The target is bacterial 5-hydroxyisourate hydrolase.

Target sequence: MDNHSSPITTHVLDTARGRPAAGIPVSLHLHSDGSWQELARGITNQDGKITDLLRESKLRPGRYRLTFETEIYLAQSGKPFFPEVEIVFEIHDPAQHYHVPGS

Starting minibinder sequence: QYSFVRRGDQEVKVRALIEGDIIYISVAIKDGNNIFLFIVQSSPEEARRSLERAERYIDSLEPESEEEEEFKEELRRAFEILKEAVEAFIEALQ

This is the structural model for those sequences.
Amino acid sequence: MDNHSSPITTHVLDTARGRPAAGIPVSLHLHSDGSWQELARGITNQDGKITDLLRESKLRPGRYRLTFETEIYLAQSGKPFFPEVEIVFEIHDPAQHYHVPGS
Amino acid sequence: QYSFVRRGDQEVKVRALIEGDIIYISVAIKDGNNIFLFIVQSSPEEARRSLERAERYIDSLEPESEEEEEFKEELRRAFEILKEAVEAFIEALQ
Repeated sequence: MDNHSSPITTHVLDTARGRPAAGIPVSLHLHSDGSWQELARGITNQDGKITDLLRESKLRPGRYRLTFETEIYLAQSGKPFFPEVEIVFEIHDPAQHYHVPGS
Repeated sequence: QYSFVRRGDQEVKVRALIEGDIIYISVAIKDGNNIFLFIVQSSPEEARRSLERAERYIDSLEPESEEEEEFKEELRRAFEILKEAVEAFIEALQ
């Protein structure tokens, strides 16, 4: 487990142009008591990455949401049908036994 | 229009639609600590060419550590998922 500047990293690629997508705002939220609390924000760099989204060394167990605010970027080449792209994921307690069918 | 697919250790979310002559595809893939987002917004004909450009960009990455080599391998695996999704969507349009 290497020393990342953030416990989660992102890379955004504009496939239509064949290059990284710079300038996309990204936010990270933690699910808590039926709502989402923002933990961090960043903007993708010229490599399409965010290298320091969180200033913490690791994510504690929980349900997280990463949101890419793609509207302005996509509006450059058409109607931004995907003004946001979100992915929800879970970080699990290492002591918890976990087996997921269907892999 | 969301689909969620688990492929081994990867979690994949695909959105795709067409409006007029433009396809709109996003593919988000979580693989371990890395989350990749691929965005396609172009004509179907241009989308195929864009996959070639994107692959060349990925191949051009020069990892400087073992971690970056693993990242590049993960990115390539994620890109294969994108290629399959884009080609399948375009084929369904023709």

All structures and binding effects here are model predictions, and experiments might show something different.

The first variant is R15→I, with the starting design as the reference. On the binder's second strand, R15 lies against target F82 and hydrogen-bonds to the backbone of target E84. This variant is one to drop, predicted to bind worse. Isoleucine still reaches F82, but its side chain cannot make the hydrogen bond, which probably contributes to the loss.

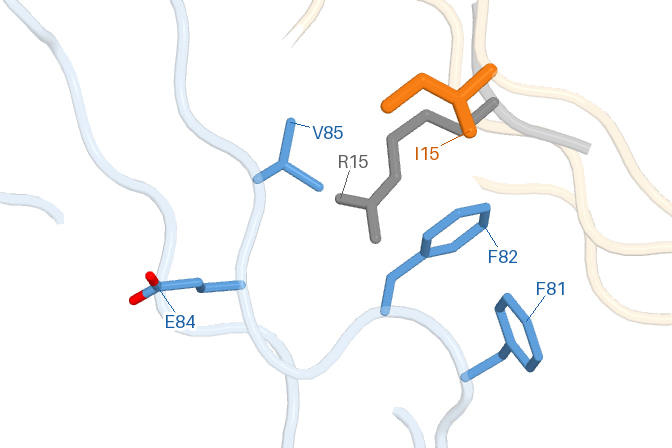
R15→I beside target F81, F82, E84 and V85, with the old side chain gray, the new one orange and target residues blue. In every panel, a dashed line is a polar contact in that particular model; the text follows the consensus of the predictions, so the two can differ.

Next is R6→L + I35→Q. Binder R6, on the first strand, touches target V100, while I35, on the fourth, sits among target I8, L66, F68, I87 and F89. This mutant is expected to bind far less avidly than the reference, and no reliable bound arrangement emerges. A polar amide in that hydrophobic pocket is the likelier cause, though the substitutions are not separated.

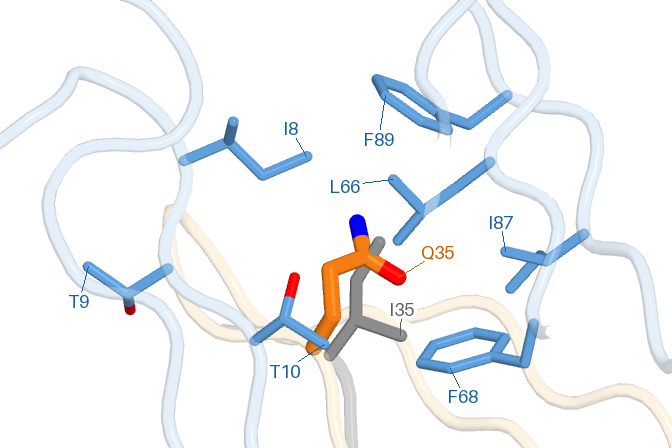
I35→Q among target I8, L66, F68, I87 and F89.

Y24→I + R53→E changes a third-strand tyrosine that rests on target F81 and F82, and a first-helix arginine that hydrogen-bonds to the backbone of target A16. With this pair, the modelled interaction is undermined. I24 still meets both phenylalanines, but E53 makes no lasting contact. The missing bond, the smaller side chain at 24, or both could be responsible.

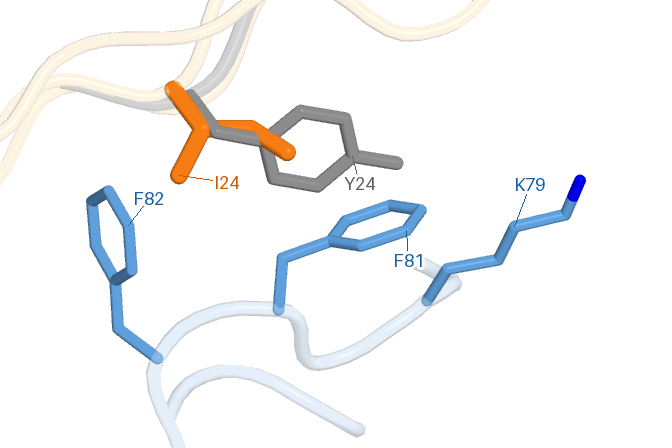
Y24→I beside target K79, F81 and F82.

I39→Y + Q41→S alters the binder's fourth strand. Both original residues touch target L74; I39 also pairs its backbone with target L13 and T15, and Q41 hydrogen-bonds to target S77. Predicted affinity is compromised. The tyrosine keeps the pairing and adds hydrogen bonds to target D14 and Y73, while the serine only grazes target A16. The new bonds may not repay the cost of fitting a bulky ring and losing the glutamine's reach.

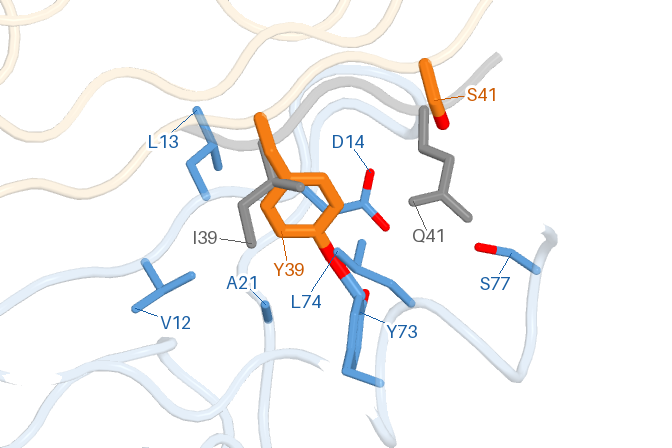
I39→Y + Q41→S near target L13, D14, Y73, L74 and S77.

R53→I + L75→V replaces the arginine bonded to target A16 and a second-helix leucine with no stable target contact. This variant is a drop, with weaker binding predicted. I53 merely brushes target R17 and G18, and V75 does not engage. Losing the arginine's hydrogen bond is again a plausible cost, although valine could also unsettle its helix.

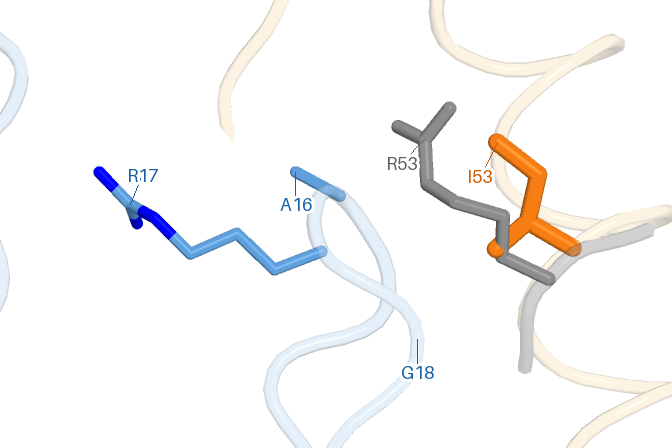
R53→I beside target A16, R17 and G18.

I39→E + R53→E puts glutamates in place of the binder's isoleucine against target L74 and its arginine at the target A16 backbone. The mutant is predicted to bind much less avidly than the reference, and it finds no convincing position on the target. R53→E appeared earlier in a milder loss, so I suspect the additional damage comes from burying a charge at 39.

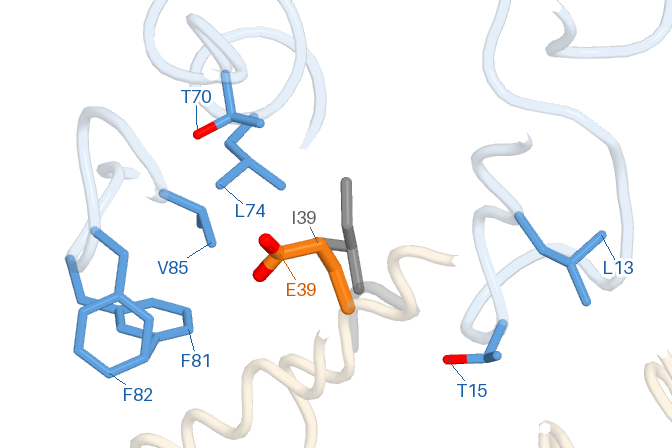
I39→E among target L13, T15, T70, L74, F81, F82 and V85.

N33→T changes a binder loop residue whose backbone hydrogen-bonds to that of target T9. The computed interaction is undisturbed. Threonine keeps the bond and adds a contact with target P7, to no evident benefit. A main-chain interaction probably depends little on which of these side chains is present, and the reference keeps N33.

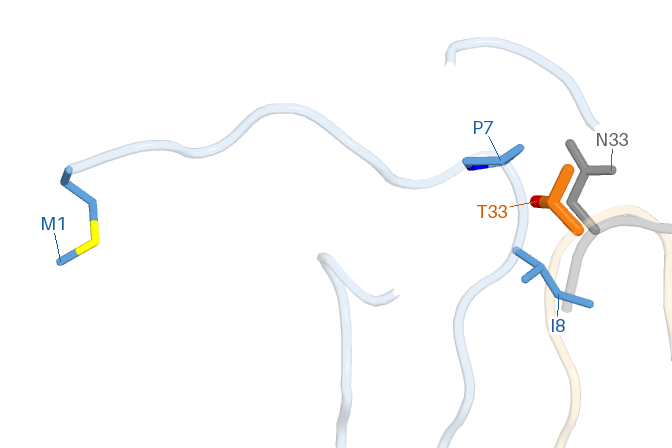
N33→T near target M1, P7 and I8.

A16→Q + E67→L involves binder A16, which skims target F82 from the second strand, and binder E67, which has no persistent target contact from the second helix. Predicted affinity is unaltered. The new residues are just as peripheral, which probably explains it, although binder K13 loses its hydrogen bond to the target E86 backbone. Neither substitution is kept.

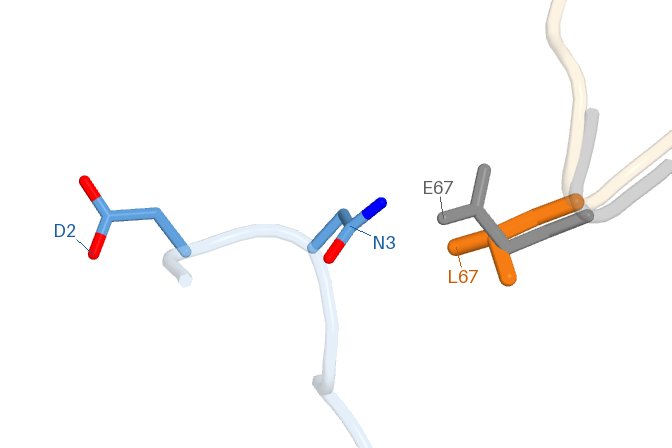
E67→L with target D2 and N3.

In E19→R + S26→Q, the original residues lie on the binder's second and third strands, against target F81 and F82 respectively. This variant is a keeper, predicted to bind better, and becomes the reference. R19 stays on F81, while Q26 spans F82 and target V85. Elsewhere, binder L75 now meets target H11, and some contacts lapse, including the bond from binder Q41 to target S77. Glutamine's longer reach is an attractive explanation, but neither substitution can be credited alone.

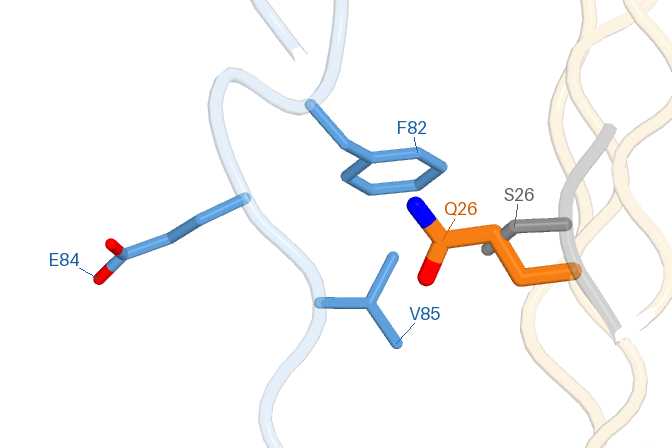
S26→Q beside target F82, E84 and V85.

R19→Y + F38→V replaces the new arginine on target F81 and a fourth-strand phenylalanine that leans on target L13. The mutant is expected to bind far less avidly than the reference. No well-defined complex forms, so there are no new contacts to read. Valine may leave a gap over L13 or weaken the binder's own packing, and the tyrosine may contribute too.

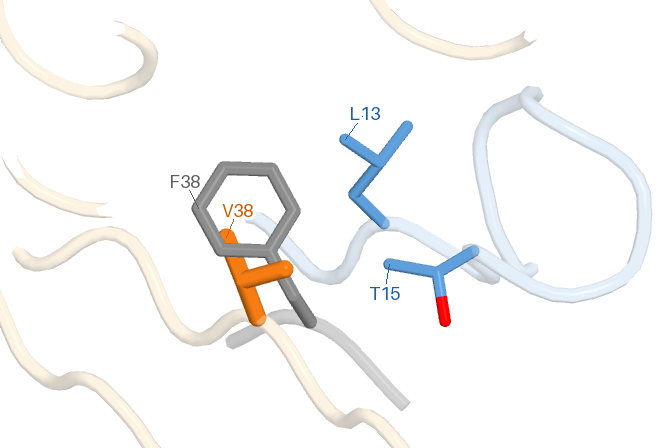
F38→V beside target L13 and T15.

L51→S + L75→P changes a leucine in each binder helix: L51 only grazes target T15, and L75 rests against target H11. With these substitutions, the predicted interaction is weakened. Neither new residue holds a target contact, and binder F71 also comes off H11. Proline likely distorts the second helix, while serine may remove hydrophobic support from the first.

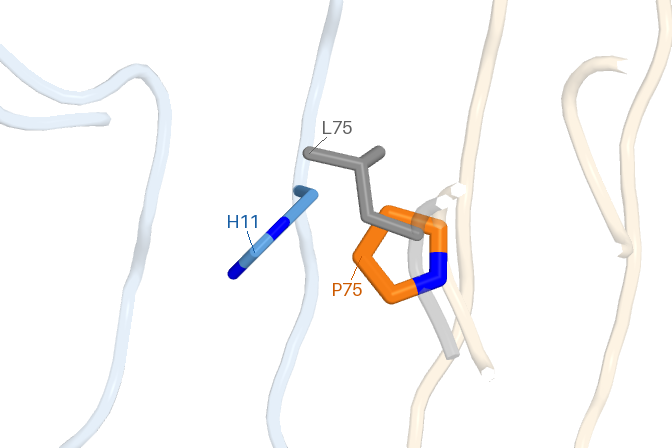
L75→P near target H11.

I39→L + A54→T changes the fourth-strand isoleucine on target L74 and a first-helix alanine against target T15. Predicted affinity is improved, and both substitutions pass into the reference. L39 preserves the strand pairing and touches target V12 and T70 as well as L74, while T54 hydrogen-bonds to the T15 backbone. Leucine's different branching seems to suit the pocket, but the gain could come from either change or both.

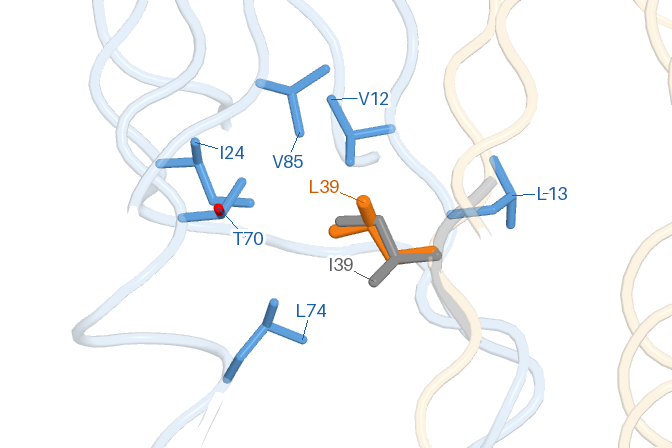
I39→L among target V12, L13, I24, T70, L74 and V85.

L17→Q + L39→D replaces that same leucine and a second-strand leucine lying across target F81 and F82. This variant is a drop, predicted to bind far worse. Q17 retains only F81. D39 loses target V12 and T70, along with the main-chain pairing to target L13 and T15. As with glutamate, a carboxylate at 39 appears poorly tolerated, though uncovering F82 may add to the penalty.

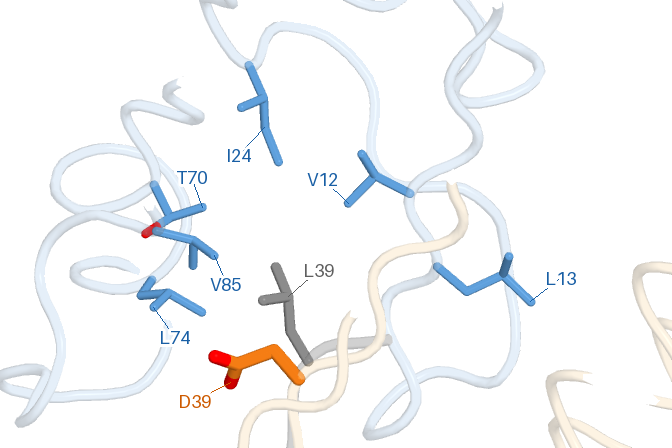
L39→D among target V12, L13, I24, T70, L74 and V85.

K13→W replaces a lysine on the binder's second strand that hydrogen-bonds to the target E86 backbone. The mutant is expected to bind more avidly than the reference, and takes its place. Tryptophan lies on target I87 and F89, while binder Y2 takes over the bond to E86 and settles against it and target V85. The indole probably helps by covering hydrophobic surface, with Y2 compensating for the lost polar contact.

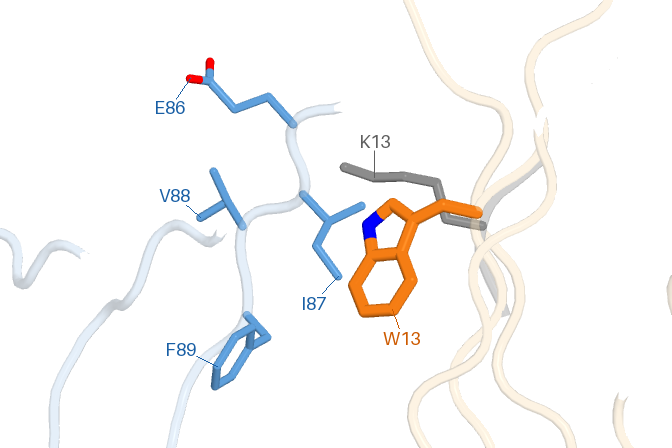
K13→W beside target E86, I87, V88 and F89.

L37→K falls in the middle of the binder's fourth strand, where the leucine pairs its backbone with target H11 and L13 and points toward target V12, F68 and V85. Due to this substitution, the modelled interaction is severely undermined. Lysine keeps all those contacts, so they do not explain the result. The likely cost is stripping water from a charged amine to place it among nonpolar side chains.

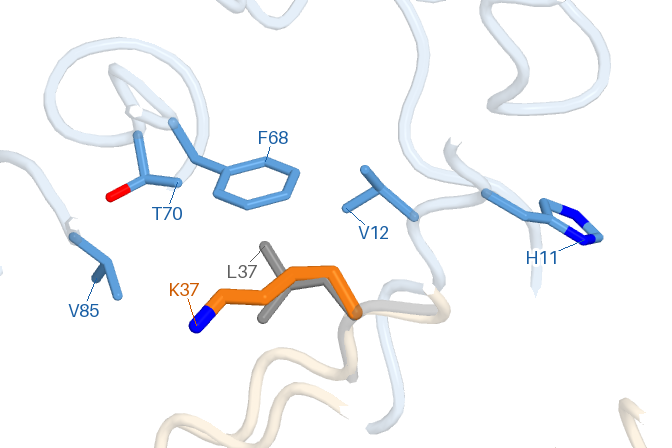
L37→K among target H11, V12, F68, T70 and V85.

L17→V shortens the binder side chain that bridges target F81 and F82. Computed affinity is unaltered, and the reference keeps its leucine. Valine still touches both rings, suggesting that a smaller hydrophobic residue is enough here.

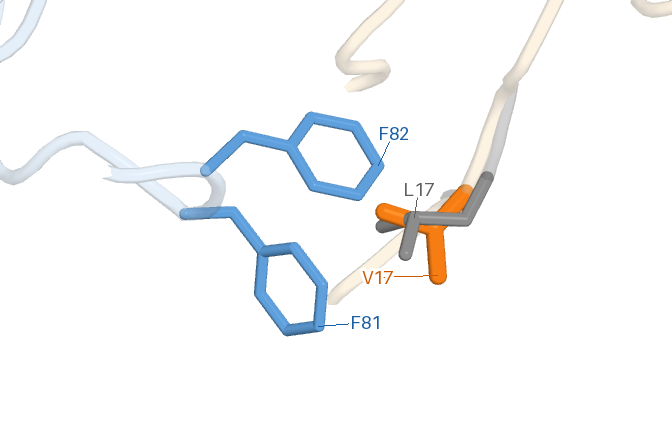
L17→V beside target F81 and F82.

I35→L + L82→S changes the fourth-strand isoleucine, now among target I8, L66, I87 and F89, and a second-helix leucine on target T15. The variant brings no predicted gain or loss and is not carried forward. L35 keeps its backbone bonds and trades I8 and F89 for target F68, while S82 leaves the interface. The pocket seems to accept either isomer, and the L82 contact looks dispensable, unless opposing effects cancel.

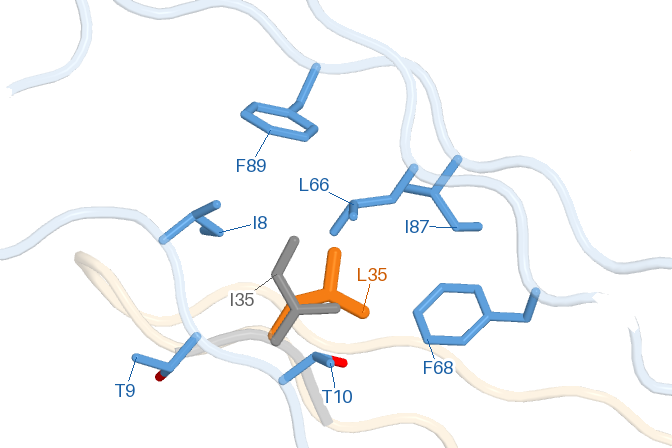
I35→L among target I8, L66, F68, I87 and F89.

The best design therefore carries K13→W + E19→R + S26→Q + I39→L + A54→T. It is predicted to bind far better than the starting design, with a confidently modelled interface.

Its sequence: QYSFVRRGDQEVWVRALIRGDIIYIQVAIKDGNNIFLFLVQSSPEEARRSLERTERYIDSLEPESEEEEEFKEELRRAFEILKEAVEAFIEALQ

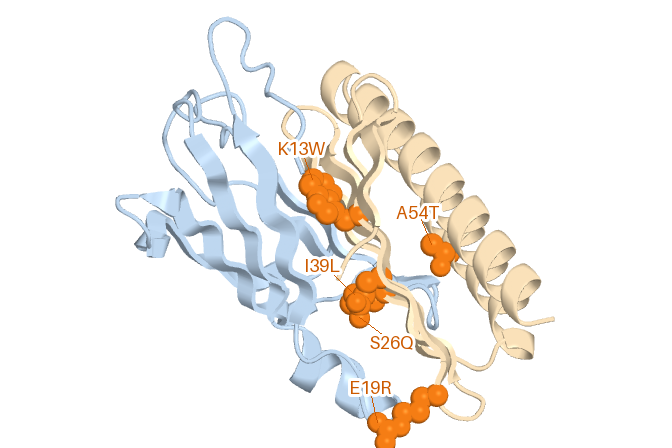
The whole final complex, with the target pale blue, the binder pale orange and side chains that differ from the start as orange spheres.

For this target, the predictions favor a binder strand, here residues 35 to 39, whose backbone pairs with target T9 through T15 and whose alternate side chains fill a hydrophobic groove. That means isoleucine or leucine at binder 35, facing target L66 and I87; leucine at 37, facing target V12, F68 and V85; and an aliphatic residue at 39, leucine in the best design, facing target L74.

Around that strand, they favor tryptophan at binder 13 over target I87 and F89, and leucine or valine at 17, alongside Y24, over target F81 and F82. Binder R19 and Q26 are favored as a pair, as are L39 and T54. The binder's R15 and R53, which hydrogen-bond to the target backbone, appear worth retaining, as does F38 over target L13.

The main thing to avoid is charge in the groove, shown directly by lysine at binder 37 and suggested by the paired variants with acids at 39. Other paired variants argue, less cleanly, against a polar residue at 35, a bulky ring at 39 and proline within the second helix. Added hydrogen bonds alone do not ensure better predicted binding; the favored designs keep the strand paired and its groove-facing side chains nonpolar.